Biochemist: A lone tryptophan sits among the charged and hydrophobic residues of this site on methylmalonic aciduria and homocystinuria type D protein, from Cyanobacteriota.

The target sequence is: MNPSETLTVKRNNQTFTVEISIHPPSDYVQEHLQELLPNWQNDSVSVIIFLQQTQMPLTEISPEVEAEKNILLDNFIRWSDLVANWLGDRDYPTDAFDPRTGYPRRSSPGTLSHKDVPAVHAALGYPIEKNGDCATIIHPLWGTAVYPSVMISAAPIPEILTALHSNLLDHG

The starting 82-residue minibinder is: MTKEAKKELRKLIRNLAKASKAYFGQKRFIELVGNASDEAKKKLAELGAVYDEKFNALAAFLNRIYGPNAFHYYLVLGPDDD

The two are predicted to dock like this:
Amino acid sequence: MNPSETLTVKRNNQTFTVEISIHPPSDYVQEHLQELLPNWQNDSVSVIIFLQQTQMPLTEISPEVEAEKNILLDNFIRWSDLVANWLGDRDYPTDAFDPRTGYPRRSSPGTLSHKDVPAVHAALGYPIEKNGDCATIIHPLWGTAVYPSVMISAAPIPEILTALHSNLLDHG
Amino acid sequence: MTKEAKKELRKLIRNLAKASKAYFGQKRFIELVGNASDEAKKKLAELGAVYDEKFNALAAFLNRIYGPNAFHYYLVLGPDDD
């Protein structure tokens, strides 16, 4: 745990940081849980926010930005699958919202999709920068060079912590 | 959070992870065999008691550091840069 919750991605001899945090659901998620995840019967969930530091701001349209987004997506899919498998093996419903669509990767989708940028704003208070139809988070250290993605789980926080550390952080 | 508190948090998480693996592993074994012995059921109860102890220790630590409603705070902590 030093920087105790830092995942690192090494690219071109550079190290990139991932911040992971656990939060109660926003009012939107709490009010619309059945519309987001219609087959979930749980009424107590936690939201797990991943913020990946990116190689460049993701605000421009370019092949380089699209390639970066694909790497960040693949990272999140790998990490979220490990965490969801761990917690699911312990009978805790756990899922990830696809960052591209906002629909759950494992559960049946409902009538609403999750919005990662508003969720990060609600949980962390980081400002939103809008560029036309796109919105980005402004990270206090990384600016707009940040990729948000979100998991949701019915597991209690102590078990979420063990899942994160055992599968992502503690590579002994 | 201080370096001492971060070290304690990591220890508590590691202890719960070990207890969780042991407890849920035995639980799954009993479910798969479907006709578990009294000894296997007794072992599950013993592992459950250790699991509960480690779970409650970590939960108490989190409440102490973040307060009684702390289940929603940063549990992936970066360097102390307050």

Structural biologist: All structures and binding effects here are computed, and would take experiments to confirm.

Biochemist: What comes of changing binder serine 20 to histidine, in the first helix?

Structural biologist: The modelled interaction gets much weaker. Ser20 hydrogen-bonds to target Arg90 and Glu159, whereas the histidine variant cannot be placed reliably. The ring may be too bulky here, and serine stays.

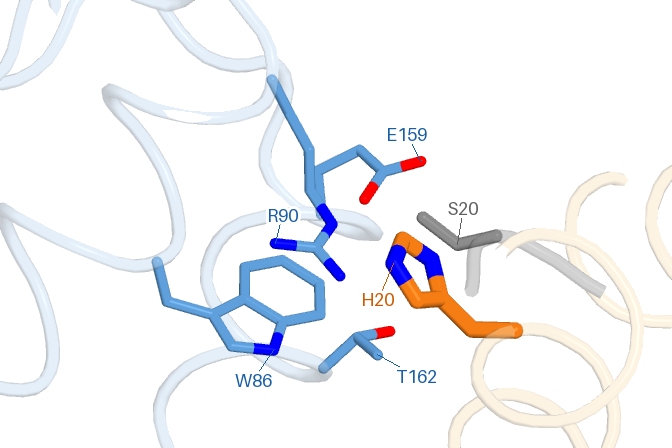
Serine 20 to histidine, with the old side chain gray, the new one orange, and target Trp86, Arg90, Glu159 and Thr162 blue. In every panel, a dashed line is a polar contact in that particular model; the text counts only contacts that most of the models share.

Biochemist: And leucine 9 to phenylalanine with phenylalanine 24 to glutamine, in that helix?

Structural biologist: Together they weaken the predicted interaction. Phe9 gains contact with target Leu161, and Gln24 still lies against Arg90, but binder Ala17 loses target Thr162 and Ser20 loses its bond to Glu159. Neither substitution can be blamed alone.

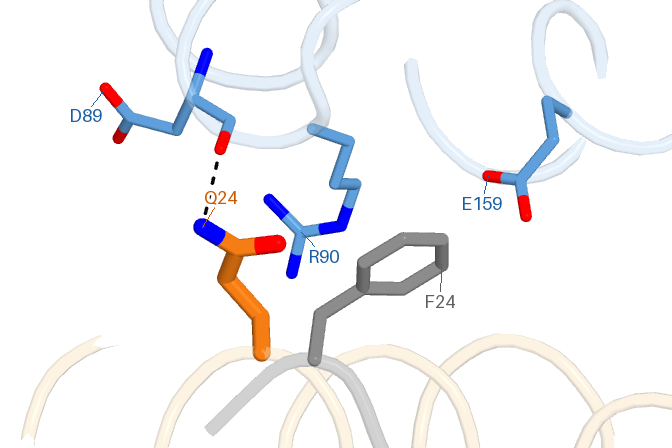
Phenylalanine 24 to glutamine, beside target Asp89, Arg90 and Glu159.

Biochemist: What about proline 79 to aspartate, in the binder's terminal loop?

Structural biologist: Modelled strength is about the same. Proline has no lasting contact, and aspartate only grazes target residues Glu5 to Thr8. The binder shifts and its His72 gains a hydrogen bond to target His23, but the start remains the working design.

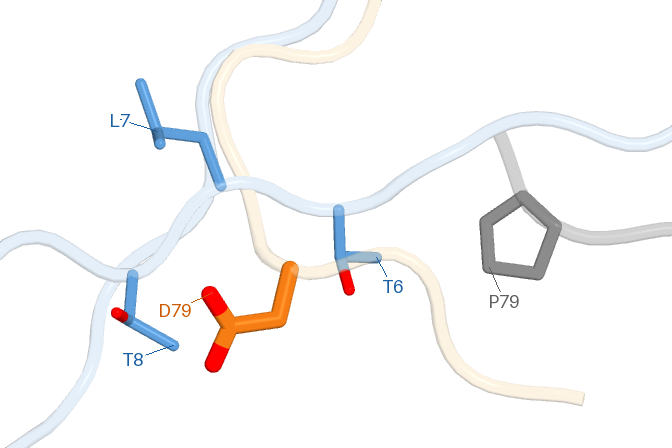
Proline 79 to aspartate near target Thr6, Leu7 and Thr8, with the old binder overlaid on the new pose.

Biochemist: How does glutamate 31 to arginine fare with valine 76 to aspartate?

Structural biologist: The modelled interaction gets stronger, and both enter the working design. In the first helix, Arg31 forms a salt bridge with target Asp91, where glutamate had no steady partner. In the loop, Asp76 gives up valine's packing against target Glu5, while binder Ile13 loses target Leu161. The new charge pair plausibly helps, though neither substitution is isolated.

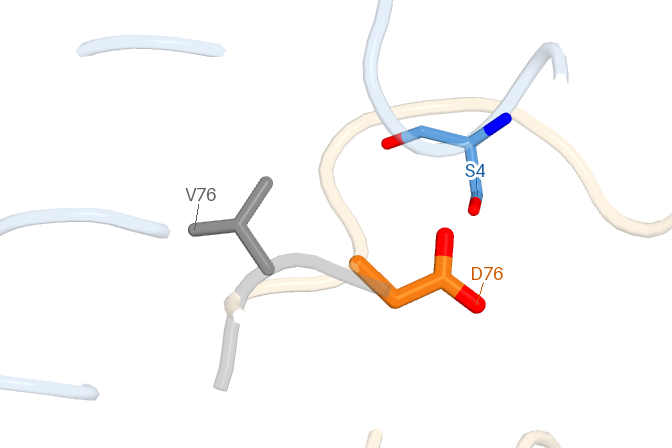
Valine 76 to aspartate near target Ser4, with the old binder overlaid on the new pose.

Biochemist: In the second helix, what does leucine 62 to tryptophan do?

Structural biologist: It weakens the computed interaction, so leucine stays. Tryptophan reaches target Ile157 as well as Leu161, but binder His72 and Tyr74 lose their packing against target His23 and Ser21. The large ring may nudge the loop aside.

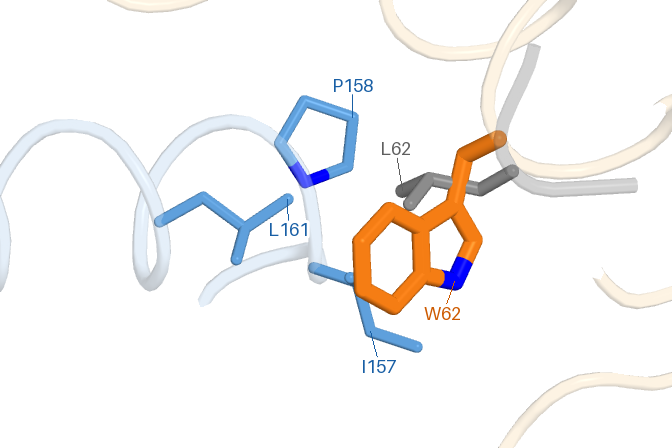
Leucine 62 to tryptophan, beside target Ile157, Pro158 and Leu161.

Biochemist: And serine 20 to glutamine?

Structural biologist: The predicted interaction comes out weaker. Glutamine keeps serine's hydrogen-bond partners and adds packing that includes target Trp86, yet binder Phe71 and Tyr74 lose target Pro24 and Ser21. Accommodating a longer side chain seems to cost contacts elsewhere.

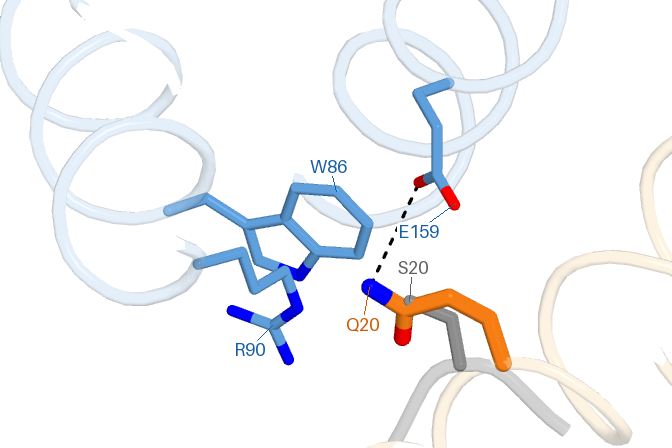
Serine 20 to glutamine, beside target Trp86, Arg90 and Glu159.

Biochemist: What follows from phenylalanine 71 to isoleucine, in the loop?

Structural biologist: Little changes in modelled strength. Either side chain rests against target Pro24, suggesting the aromatic ring is dispensable. Binder Asp76 also comes near the like-charged target Glu5. The substitution is not kept.

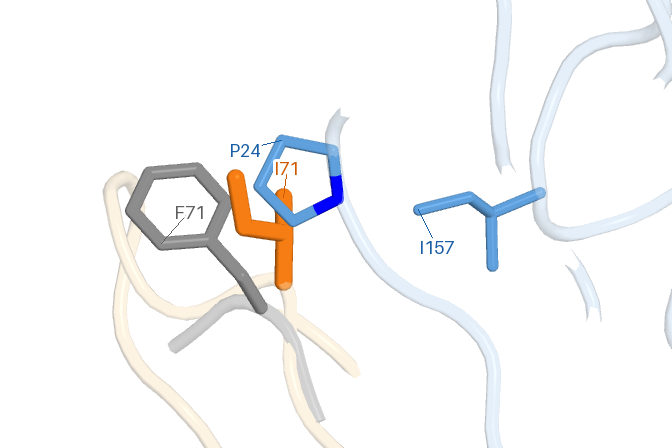
Phenylalanine 71 to isoleucine, near target Pro24 and Ile157.

Biochemist: This step changes isoleucine 13 to leucine, in the first helix. What happens?

Structural biologist: The modelled interaction strengthens, and Leu13 is carried forward. Isoleucine touches target Thr162 and His165, and leucine adds Leu161. Moving the branch farther from the backbone probably fits the target helix better.

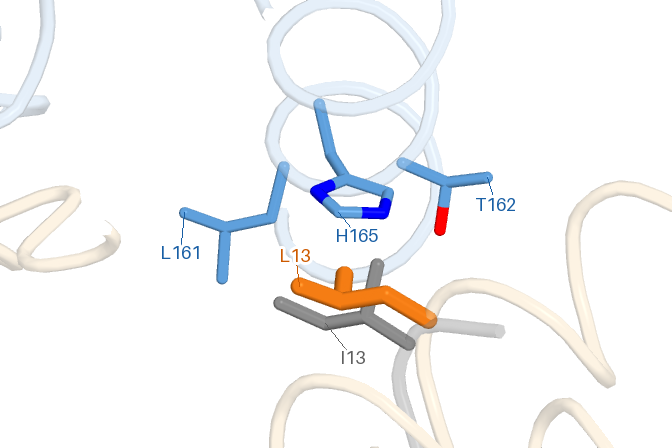
Isoleucine 13 to leucine, beside target Leu161, Thr162 and His165.

Biochemist: And leucine 13 to phenylalanine with leucine 75 to isoleucine?

Structural biologist: Predicted strength holds level, so both leucines stay. Phe13 meets the same target residues as leucine. In the loop, Ile75 keeps target Leu164 and adds Leu161, but lacks the backbone hydrogen bond to target Ile20. Gains and losses may cancel.

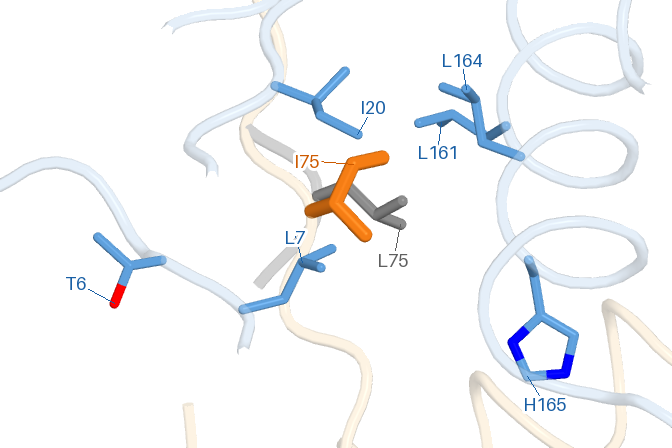
Leucine 75 to isoleucine, near target Ile20, Leu161 and Leu164.

Biochemist: What about phenylalanine 71 to glutamate?

Structural biologist: That gives a stronger modelled interaction, and Glu71 joins the working design. It still lies against target Pro24, while binder His72 gains packing with that proline and Arg14 with target Asp170. A polar residue might settle the loop better, but the local contact does not explain the gain.

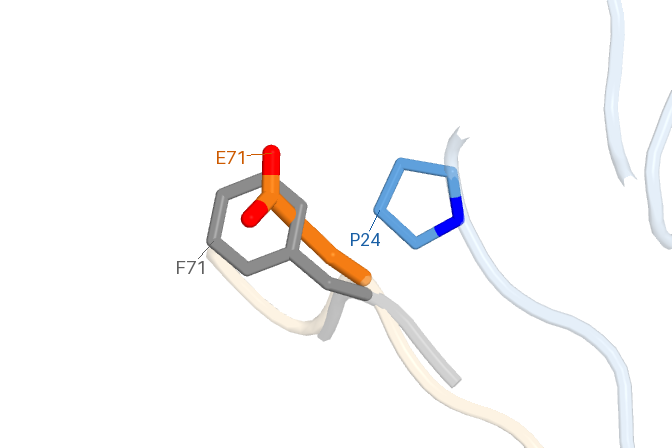
Phenylalanine 71 to glutamate, beside target Pro24.

Biochemist: Next door, how does histidine 72 to asparagine do?

Structural biologist: The computed interaction hardly changes, and histidine stays. Asparagine loses target Pro24 but preserves the packing and hydrogen bond with His23, so an amide apparently covers the ring's main role.

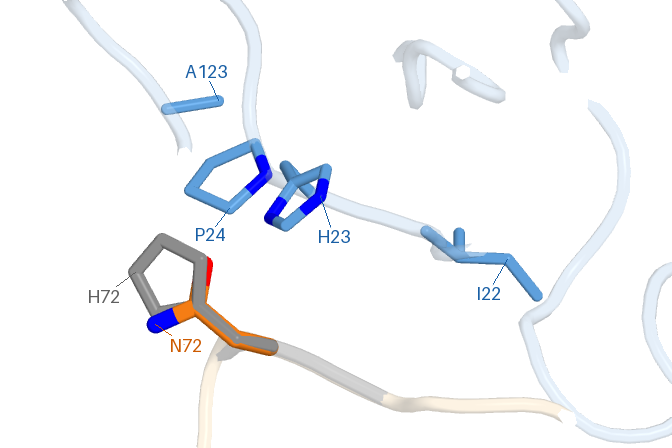
Histidine 72 to asparagine, near target Ile22, His23, Pro24 and Ala123.

Biochemist: And leucine 16 to phenylalanine, in the first helix?

Structural biologist: Predicted strength is much the same. Leucine already covers target Pro158 and Thr162, and the ring's extra reach to Glu159 brings no evident benefit.

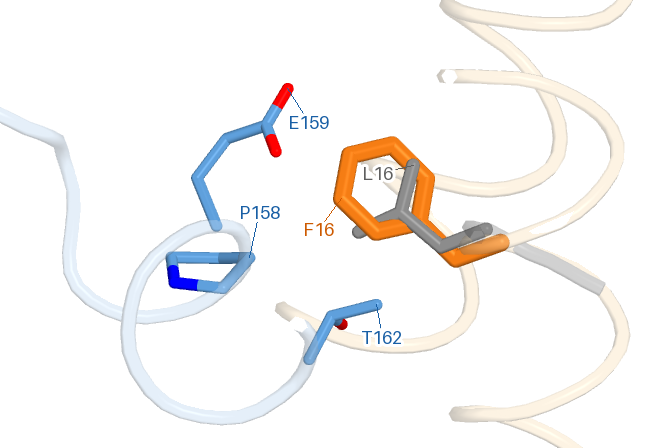
Leucine 16 to phenylalanine, beside target Pro158, Glu159 and Thr162.

Biochemist: What if arginine 10 to lysine accompanies proline 79 to aspartate?

Structural biologist: The pair leaves the modelled interaction about where it was. In the first helix, lysine preserves arginine's positive charge and its packing against target Glu5. Binder position 79 remains peripheral, brushing target Ser4 instead of Thr6.

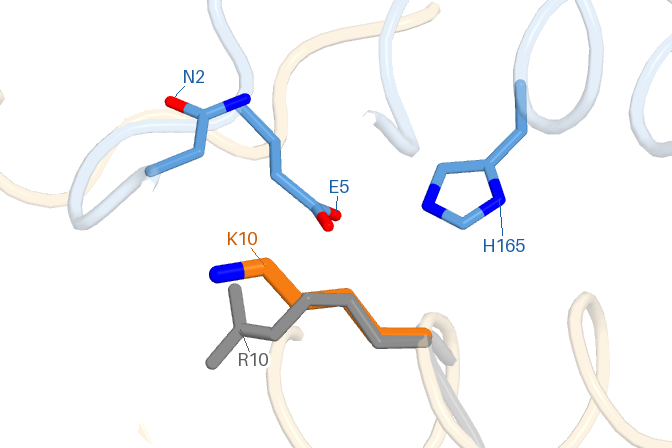
Arginine 10 to lysine, near target Asn2, Glu5 and His165.

Biochemist: How about serine 20 to aspartate?

Structural biologist: There is no clear change in predicted strength. Aspartate trades serine's hydrogen bonds for a salt bridge with target Arg90 and packing against Trp86, perhaps offset by repulsion from Glu159. Set beside histidine and glutamine, this suggests short side chains fit best. Serine stays.

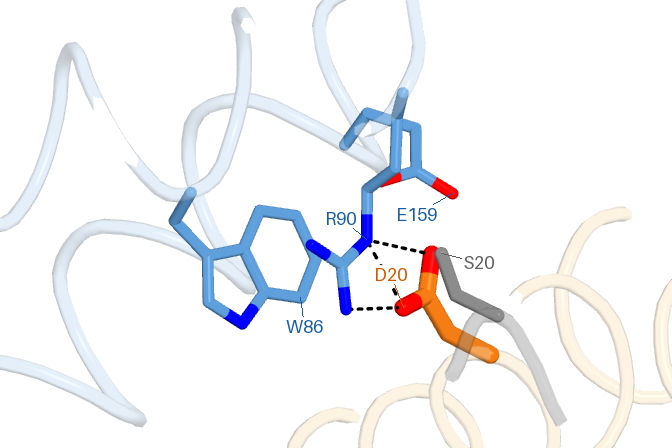
Serine 20 to aspartate, beside target Trp86, Arg90 and Glu159.

Biochemist: In the loop, what does leucine 77 to lysine do?

Structural biologist: The modelled interaction is roughly unchanged. Lysine loses leucine's contacts with target Glu5 and His165, while binder Tyr73 gains packing against target Ile22. Leucine stays, although its contacts appear expendable.

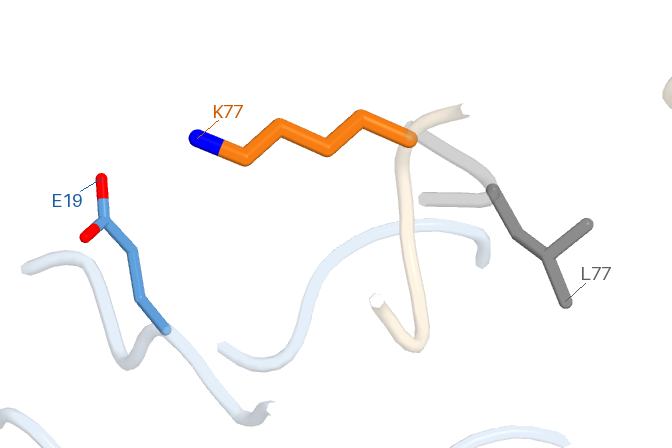
Leucine 77 to lysine near target Glu19, with the old binder overlaid on the new pose.

Biochemist: And leucine 16 to glutamine?

Structural biologist: Computed strength stays similar. Glutamine keeps target Thr162 and exchanges packing against Pro158 for a hydrogen bond to Glu159, while binder Leu75 loses target Leu164. The polar bond may make up for the lost packing.

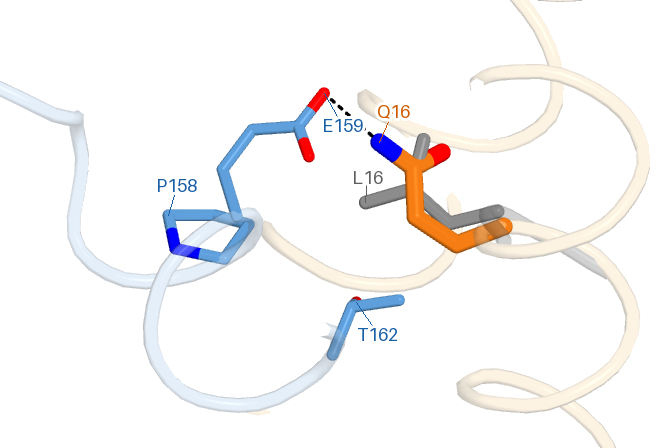
Leucine 16 to glutamine, beside target Pro158, Glu159 and Thr162.

Biochemist: What comes of lysine 21 to tryptophan with phenylalanine 55 to arginine?

Structural biologist: The predicted interaction is about as strong as before. Either residue at 21, in the first helix, only skims target Arg90. In the second, Arg55 keeps target Pro158 but loses Pro156 and Glu159. New contacts, including a hydrogen bond from binder Tyr51 to target Tyr92, may compensate. Neither substitution is kept.

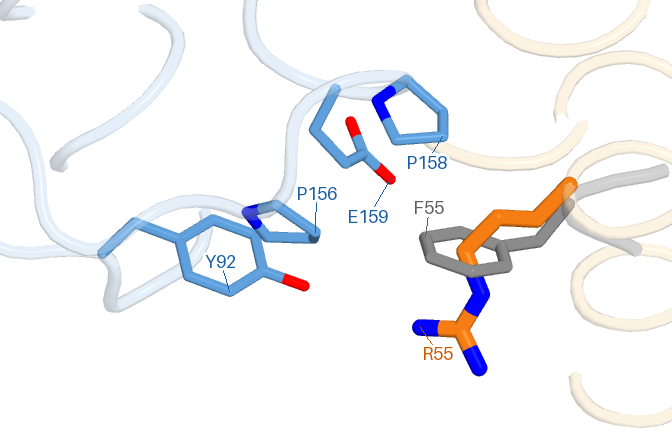
Phenylalanine 55 to arginine, near target Tyr92, Pro156, Pro158 and Glu159.

Biochemist: Which design comes out best overall?

Structural biologist: The one carrying Leu13, Arg31, Glu71 and Asp76. Its modelled interaction is much stronger than the start's, and its interface is confidently predicted.

Its sequence is: MTKEAKKELRKLLRNLAKASKAYFGQKRFIRLVGNASDEAKKKLAELGAVYDEKFNALAAFLNRIYGPNAEHYYLDLGPDDD

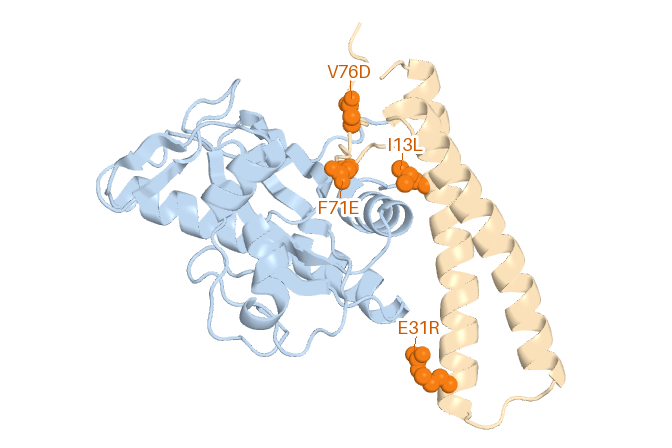
The final complex, with the target pale blue, the binder pale orange, and side chains that differ from the start as orange spheres.

Biochemist: So what does this target want from a binder?

Structural biologist: The predictions favor hydrophobic coverage of the target helix from Pro158 to His165, supplied by binder Leu13, Leu16, Phe55, Leu58 and Leu62. Leucine is preferred to isoleucine at 13, while 16 and 55 tolerate other chemistry. Alongside, they favor a short polar residue at 20 facing target Arg90 and Glu159, and arginine at 31 facing target Asp91, assessed only together with aspartate at 76.

In the modelled loop, binder Tyr73 and Leu75 pair their backbones with target Ile22 and Ile20, position 72 hydrogen-bonds to target His23, and glutamate is favored at 71. The predictions argue against histidine or glutamine at 20, tryptophan at 62, and Phe9 combined with Gln24. Extra local contact from a larger side chain can come at the expense of the rest of the interface.